Fitting a nanobody to a helical protein surface

A protein surface that mixes hydrophobic and charged side chains poses a chemical problem: a binder must cover the oily parts without cutting the charges off from water or a suitable partner. Our example is a largely helical site on a Caenorhabditis peptidase M16 N-terminal domain-containing protein, and the binder is a 125-residue nanobody. None of these binders has been made or tested; structures and binding effects alike are computed.

The target sequence, possibly a single domain of the protein: MSTRPTGADYRAELQKAGLSEKCIDGLMNVGGTAYVNFEKDYGPSPNFQDAIEAVCKMFMENKKFIKTQSEEDQKKYAIHLENQKKKGEAYLID

The starting nanobody: DVQLVESGGGLVQPGGSLRLSCAASGFSSSPNLLGWFRQAPGKEREFIGAIHDFLDYTYYADSEQGRFTISRDNSKNTLYLQMNSLRPEDTAVYYCAKAEIDPDADDPDDYYTYWGQGTLVTVSS

Structure prediction before any mutation:
Amino acid sequence: MSTRPTGADYRAELQKAGLSEKCIDGLMNVGGTAYVNFEKDYGPSPNFQDAIEAVCKMFMENKKFIKTQSEEDQKKYAIHLENQKKKGEAYLID
Amino acid sequence: DVQLVESGGGLVQPGGSLRLSCAASGFSSSPNLLGWFRQAPGKEREFIGAIHDFLDYTYYADSEQGRFTISRDNSKNTLYLQMNSLRPEDTAVYYCAKAEIDPDADDPDDYYTYWGQGTLVTVSS
């Protein structure tokens, strides 16, 4: 039995990126909706590929949502995504 | 490189408990999946369950019948597998895995999977 997510770590990372609270609330809603749909779509015994697909779909919904946000939030979100890629590369170097 | 290092394996008697750890390096703040797998001698690698890196979504395969619990320590990038009521058929090499999914990709196949080296669990009287 899985517990419902709080999203505290996700919210904290979006806050560090400087996004407006309205934008953050919207992204959190996309994530929560993805979680609810995951249980309905895959049932109690998902496999690893099911979980990957659900995350990919969530990211696609994030992209749609972000296009409705301010230019400032769109720019900060793009920087946030780029910084996450660079963090992964930095660990590979180190 | 992303590195995943499992620990906590060993010899345990039937009915016992064991907690495995997986230390992850190569930090990413985007939603990632962290999972546990096992491979018994002569068998295919079997999925146990997965958890999101920071969303706390937890997914389990039915094969462990509720005996295993996946958790993580957000402050230390550490994934745990708590195994209870262990049986000889749980003897296997246990692996953690990470799926890094590009949040900016348009293709659902645009992800990378990283594997640890494994830790041996032997359940024997």
């Amino acid at each position: 039995m899985s517990t419902r997510p709080t999203g505290a770590d996700y919210r904290a990372e979006l806050q560090k990126a400087g996004l407006s609270e309205k934008c953050i609330d919207g992204l959190m809603n996309v994530g929560g909706t993805a979680y609810v749909n995951f249980e309905k779509d895959y049932g109690p015994s998902p496999n690893f590929q099911d979980a990957i697909e659900a995350v990919c779909k969530m990211f696609m919904e994030n992209k749609k949502f972000i296009k409705t946000q301010s230019e400032e939030d769109q720019k900060k979100y793009a920087i946030h995504l780029e910084n996450q890629k660079k963090k992964g590369e930095a660990y590979l170097i180190d | 490189d992303v590195q995943l290092v499992e620990s906590g394996g060993g010899l345990v008697q039937p009915g016992g408990s064991l907690r495995l750890s997986c230390a992850a390096s190569g930090f990413s703040s985007s939603p990632n999946l962290l999972g546990w797998f096992r491979q018994a001698p002569g068998k295919e690698r079997e999925f146990i369950g997965a958890i999101h890196d920071f969303l706390d979504y937890t997914y389990y395969a039915d094969s462990e019948q509720g005996r295993f619990t996946i958790s993580r320590d957000n402050s230390k990038n550490t994934l745990y597998l708590q195994m209870n009521s262990l049986r000889p058929e749980d003897t296997a090499v246990y692996y953690c895995a990470k799926a890094e999914i590009d949040p900016d990709a348009d293709d659902p196949d645009d992800y990378y999977t990283y594997w640890g080296q494994g830790t041996l669990v032997t359940v024997s009287s």

Numbering is sequential along each chain and follows no antibody scheme. Every swap is in the binder, and each mutant is built on and compared with the current lead, initially the starting nanobody.

Begin with L33R/P108S. L33 in CDR1 rests against target F48, A51, I52 and V55, and P108 in CDR3 against target C56. In this mutant, predicted binding is diminished, and both swaps are dropped. No reliable pose emerges. Burying a charged arginine among hydrophobic residues is a plausible cause, although P108S may share the blame.

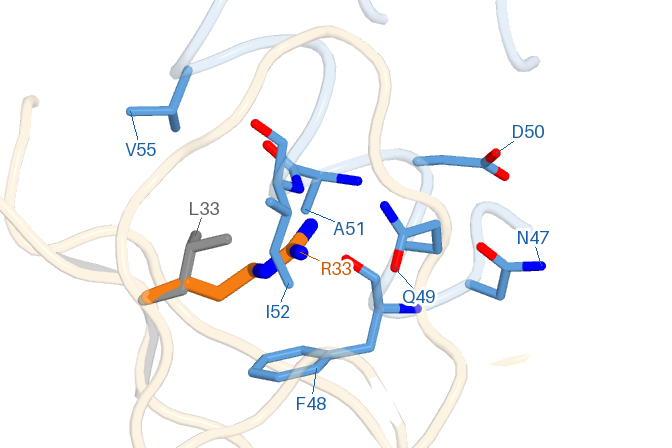
L33R laid onto the earlier design's pose, with the old side chain gray, the new one orange and target residues, including F48, A51, I52 and V55, blue. Here and below, any dashes link polar atoms that lie close in one sampled model; a bond that most other predictions lack is treated as absent in the text.

In S29E/D107S, CDR1 residue S29 starts out grazing target Q84 and K87, while D107 in CDR3 has no lasting contact. The binder bearing these swaps is predicted to engage the target more tightly, and it becomes the current lead. The pose shifts, E29 forms a salt bridge with target K87, and S107 brushes target C56 and M60. Binder D104 gains a salt bridge to target K63, while binder L55 leaves target Y10. Charge pairing probably helps, but neither swap can be credited alone.

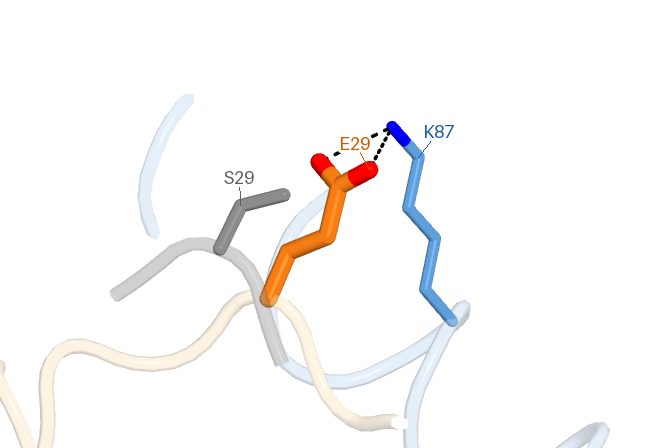
S29E beside target K87, with the old binder laid onto the new pose.

L33I changes the branching of the leucine that now sits on target F48, A51 and I52. The bottom line is essentially unaffected predicted binding, so leucine stays. Isoleucine meets the same partners; elsewhere binder H52 gains target A51 and binder Y59 loses target F38. This patch seems to accept either aliphatic shape at this size.

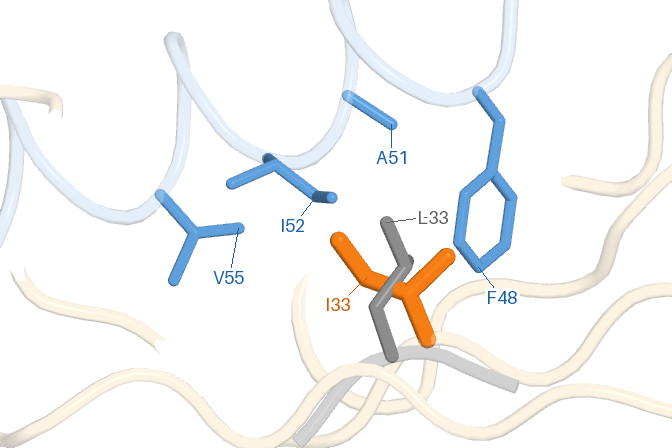
L33I with target F48, A51, I52 and V55.

Y59F removes the hydroxyl from a CDR2 tyrosine lying against target F38, P46 and A51. In predicted binding it roughly matches the current lead and is not adopted. Phenylalanine keeps those contacts, suggesting that the ring does most of the work here. The salt bridge from binder D104 to target K63 disappears without evident cost.

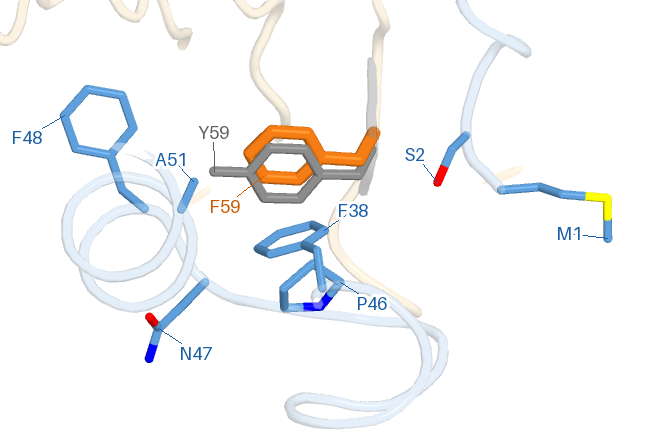
Y59F with target residues including F38, P46 and A51.

I101W enlarges a CDR3 residue nestled among target I52, V55, C56 and F59. With this swap, modelled binding weakens, and isoleucine is retained. Tryptophan holds only target V55 and F59, and the pose shifts, rearranging the CDR2 contacts and breaking binder D104's salt bridge to target K63. The indole is probably too bulky to sit where isoleucine does.

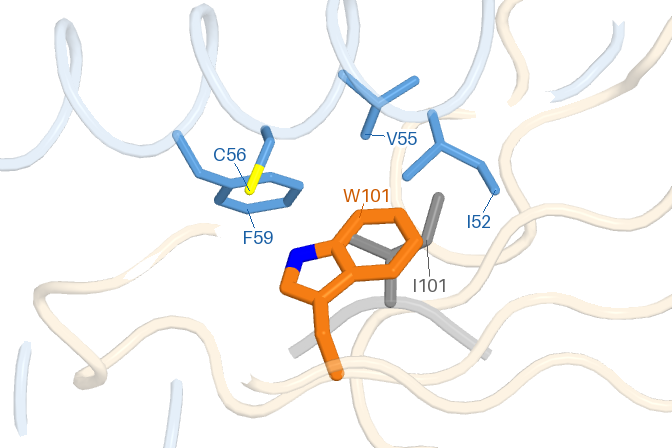
I101W with target I52, V55, C56 and F59.

P108V replaces the CDR3 proline, which at this stage only skims target E53 and C56. The computed effect is favorable for binding, making this mutant the current lead. Valine settles against target E53, C56 and K57. Its branched side chain likely fits the helix more closely; remember that even glutamate and lysine offer hydrocarbon stems to pack against.

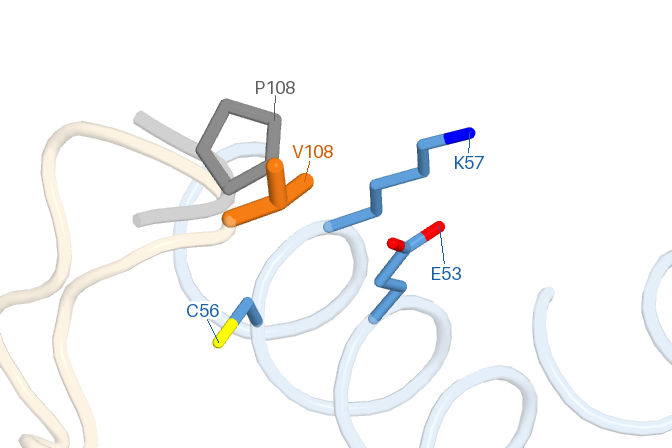
P108V with target E53, C56 and K57.

A105I alters a CDR3 alanine in light contact with target C56, F59, M60 and K63. The mutant shows diminished predicted binding and is set aside. Isoleucine presses on target C56, F59 and M60, with a backbone hydrogen bond to K63, but binder V108 loses target E53 and binder Y57 loses target P5. Filling one space may unseat other parts of the interface.

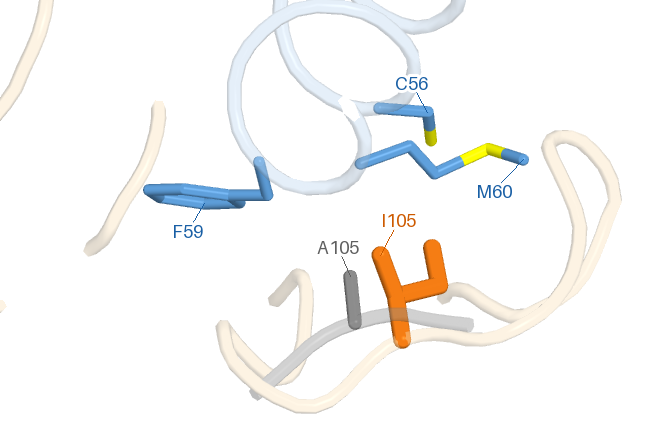
A105I with target C56, F59 and M60.

Consider G26I/T113Y. G26 in CDR1 makes a backbone hydrogen bond to target Y91, and T113 in CDR3 just reaches target F48 and I52. This binder is expected to engage the target less tightly than the current lead, which stands. I26 trades the hydrogen bond for packing on target Y91, and Y113 lies against target F48 and I52. Losing glycine's flexibility and hydrogen bond could outweigh the added packing, but the swaps cannot be separated.

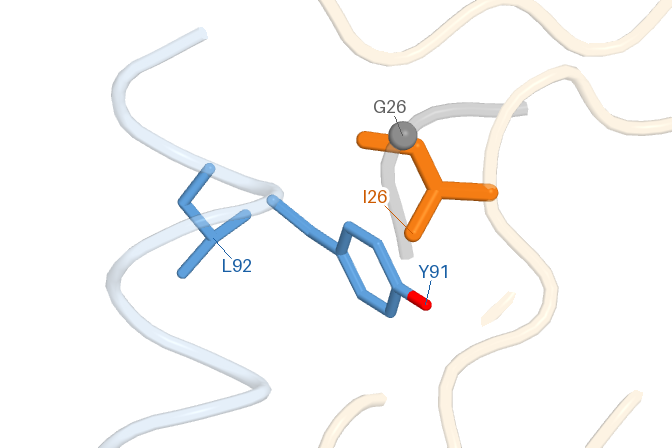
G26I with target Y91 and L92.

P31F replaces a CDR1 proline that leans on target F59. The upshot is poorer predicted binding, so proline remains. Phenylalanine keeps that partner and adds target L81 and Q84, while binder Y59 loses target P46. Proline may hold the loop in a shape worth more than the extra reach.

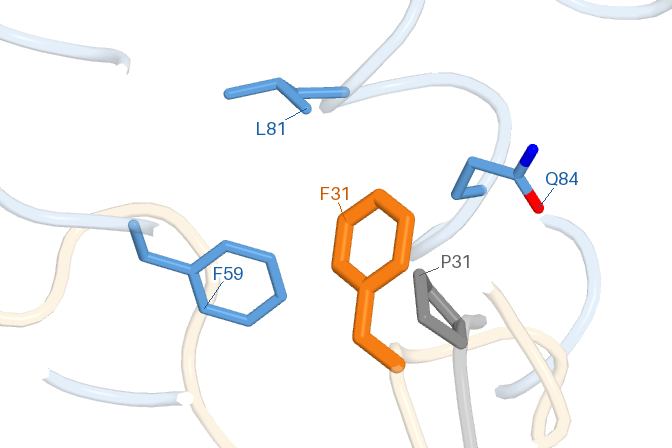
P31F with target F59, L81 and Q84.

L33W/S107V changes the leucine on target F48, A51 and I52 together with the serine brushing target C56 and M60. With this pair, predicted binding weakens sharply, and neither is kept. The complex cannot be modelled with confidence. Since isoleucine is tolerated at binder position 33, overcrowding by tryptophan is a reasonable suspicion, though the valine may contribute.

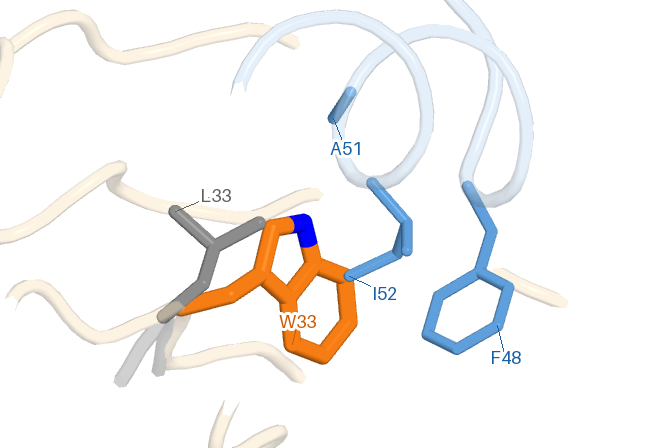
L33W with target F48, A51 and I52.

Y57R/S107F changes that same serine along with Y57 in CDR2, which contacts target P5 and Y35. The modelled effect is unfavorable for binding, and the current lead is unchanged. In a shifted pose, R57 forms a salt bridge with target E39, F107 still only grazes target C56 and M60, and binder F54 leaves target Y10. The new charge pair may not repay the lost aromatic packing, although neither swap is tested alone.

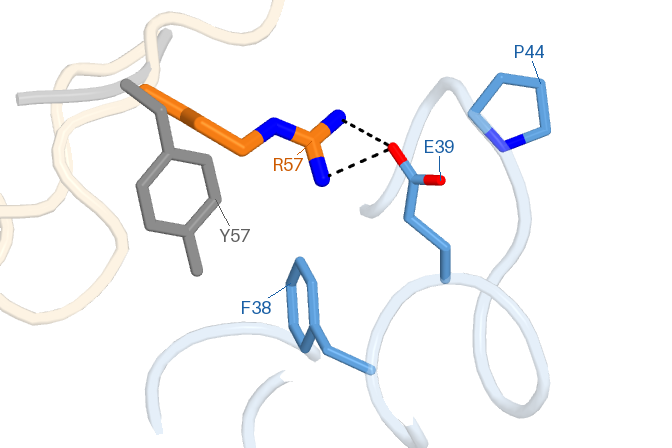
Y57R with target F38, E39 and P44, the old binder laid onto the new pose.

F54M puts a flexible chain in place of a CDR2 ring touching target Y10, M58 and F59. Predicted target binding is diminished, so phenylalanine stays. Of those partners, methionine retains only Y10. The broad, rigid ring apparently spans this hydrophobic surface in a way that methionine does not.

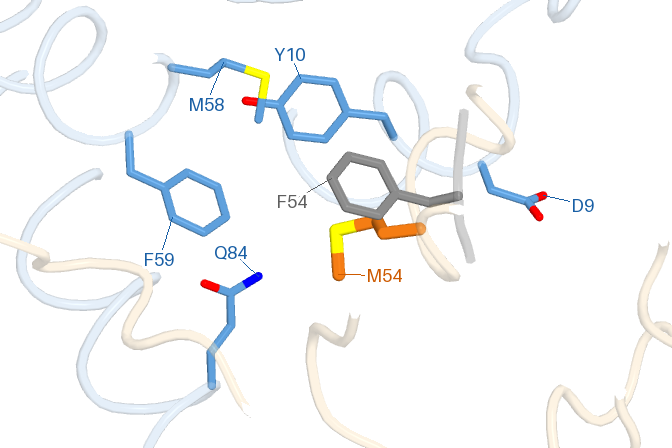
F54M with target residues including Y10, M58 and F59.

D104W/Y111W lies within CDR3. D104 forms salt bridges with target K63 and K85 and touches L81; Y111 hydrogen-bonds to target Q49 and rests on I52. The resulting binder is predicted to hold the target less tightly and is discarded. W104 spreads over target K63, Y77, A78 and L81, with a backbone hydrogen bond to K63, and W111 covers target Q49, I52 and C56. Both exchange polar side-chain interactions for bulk, which likely makes a poor trade overall.

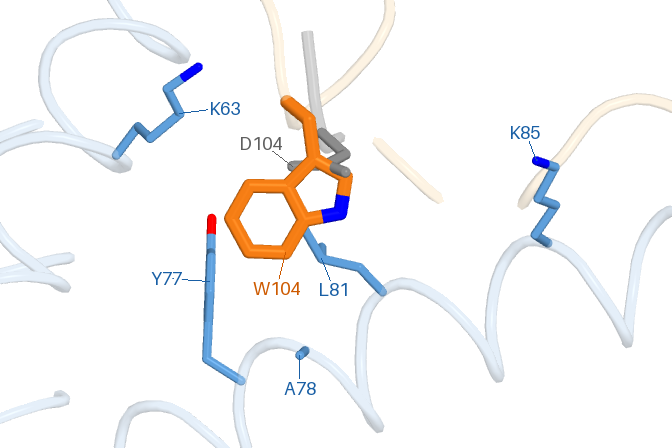
D104W with target K63, Y77, A78, L81 and K85.

In L34Y/Y112W, the original L34 in CDR1 scarcely meets target F48, and Y112 in CDR3 has no consistent target partner. The bottom line is much poorer predicted binding, and the pair is dropped. There is no dependable pose, so contacts cannot explain the loss. The larger side chains might disturb the nanobody's own core or loop packing.

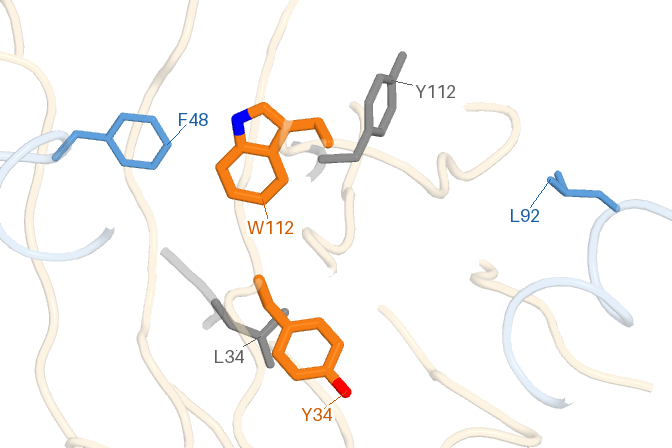
L34Y and Y112W with target F48 and L92.

V108Y/Y114V alters the valine on target E53, C56 and K57 and a CDR3 tyrosine without steady target contact. Against the current lead, its predicted binding is about level, and it is not carried forward. Y108 keeps the valine's partners and adds target M60, while V114 stays uninvolved. Binder position 108 can apparently house a ring, at least in this pairing.

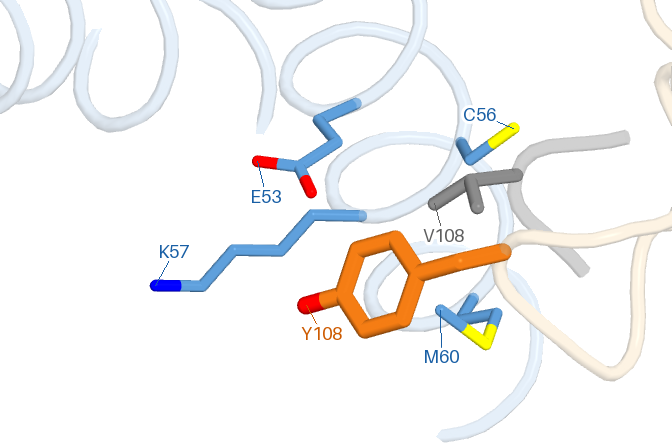
V108Y with target E53, C56, K57 and M60.

D104S removes the carboxylate from the residue that pairs with target K63 and K85 and touches L81. With serine, computed binding weakens, so aspartate is kept. S104 makes only a backbone hydrogen bond to target K63. Together with the tryptophan mutant, this single swap suggests that a negative charge between the target's lysines matters.

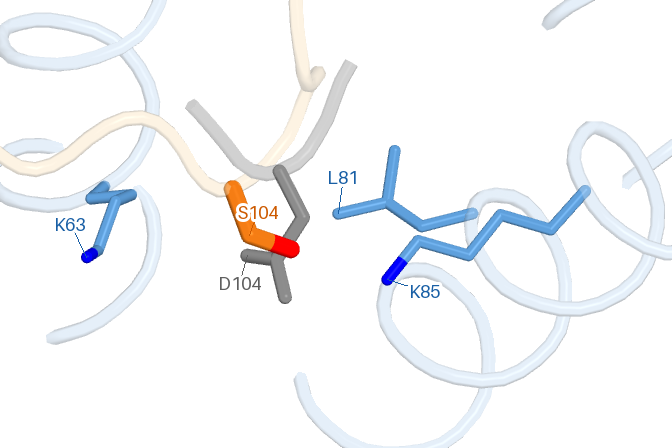
D104S with target K63, L81 and K85.

Now take S30R/H52I. S30 in CDR1 hydrogen-bonds to the backbone of target Q84, and H52 in CDR2 sits on target V55. The predicted effect is favorable for binding, and this becomes the current lead. R30 only skirts target Q84, K85 and E89, and the new isoleucine lightly meets target A51 and V55. However, binder L33 and F54 gain packing on target V55, and binder Y59 hydrogen-bonds to the backbone of target N47. Binder D56 also loses its close approach to the like-charged target D9. The benefit may therefore be indirect, and it cannot be assigned to either swap.

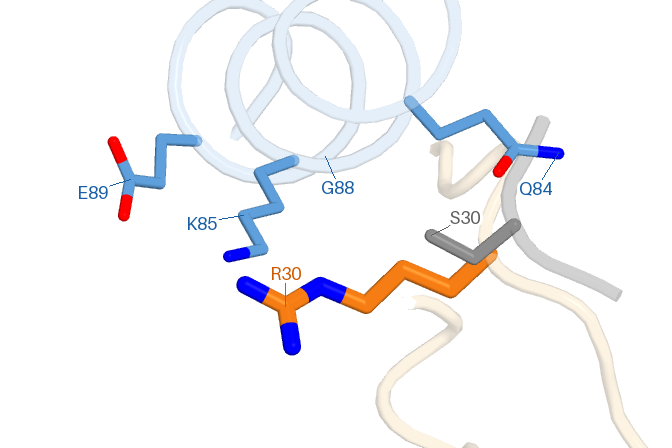
S30R with target Q84, K85, G88 and E89.

R30K keeps the positive charge on the residue hovering near target Q84, K85 and E89. The mutant has enhanced predicted binding and takes over as the current lead. Lysine makes only glancing contact with target Q84 and K85, and binder L33 loses target V55. These contacts do not explain the gain.

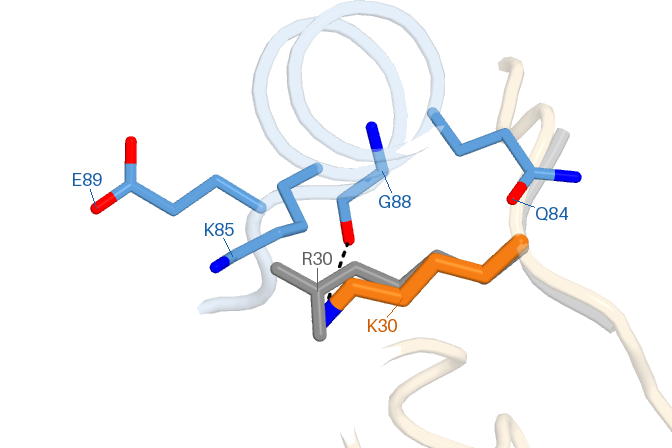
R30K with target Q84, K85, G88 and E89.

V108W enlarges the valine seated on target E53, C56 and K57. The binder bearing it is predicted to engage less tightly, so valine stays. Tryptophan contacts only target E53. Because tyrosine is tolerated here alongside Y114V, the likely trouble is the indole's particular size and shape.

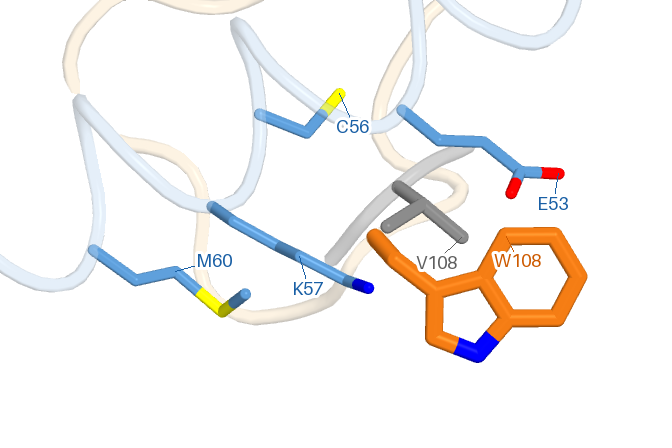
V108W with target E53, C56, K57 and M60.

The best design overall is the lead established by R30K. It carries S29E/S30K/H52I/D107S/P108V relative to the start, is predicted to bind far better, and has a confidently modelled interface.

Its sequence: DVQLVESGGGLVQPGGSLRLSCAASGFSEKPNLLGWFRQAPGKEREFIGAIIDFLDYTYYADSEQGRFTISRDNSKNTLYLQMNSLRPEDTAVYYCAKAEIDPDADSVDDYYTYWGQGTLVTVSS

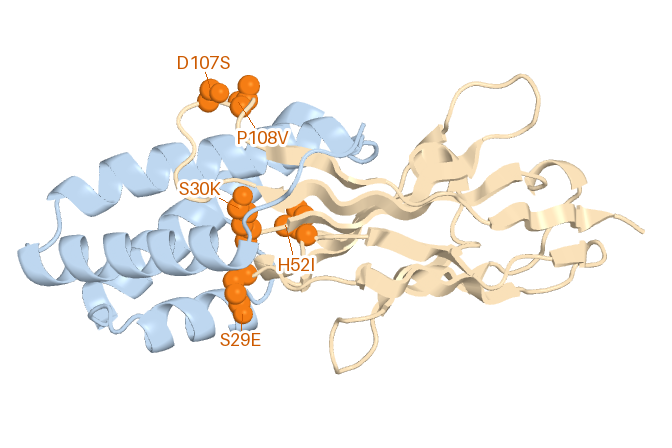
The whole final complex, with the target pale blue, the binder pale orange and side chains that differ from the start as orange spheres.

What does this target want from a binder? The predictions favor a closely fitted hydrophobic center over target F48, A51, I52, V55 and F59. On the binder, that means leucine or isoleucine at 33, isoleucine at 101, proline at 31, phenylalanine at 54 and a ring at 59, probably with tyrosines at 57 and 111 for combined packing and hydrogen bonding. Binder F37, F47, A50, A97 and A99 also surround target F48, though they are never varied.

Around that center, the predictions favor aspartate at binder position 104, which joins binder D106 in pairing with target K63, along with valine at 108 and lysine over arginine at 30. Glutamate at 29 with serine at 107 is supported as a pair, and isoleucine at 52 only in company with a basic residue at 30. The things to avoid are loss of the acid at 104, bulky replacements at 31, 101 and 105, tryptophan at 108, and probably arginine or tryptophan at 33 and joint enlargement of 34 and 112. On this surface, a side chain that touches more of the target often gives weaker predicted binding.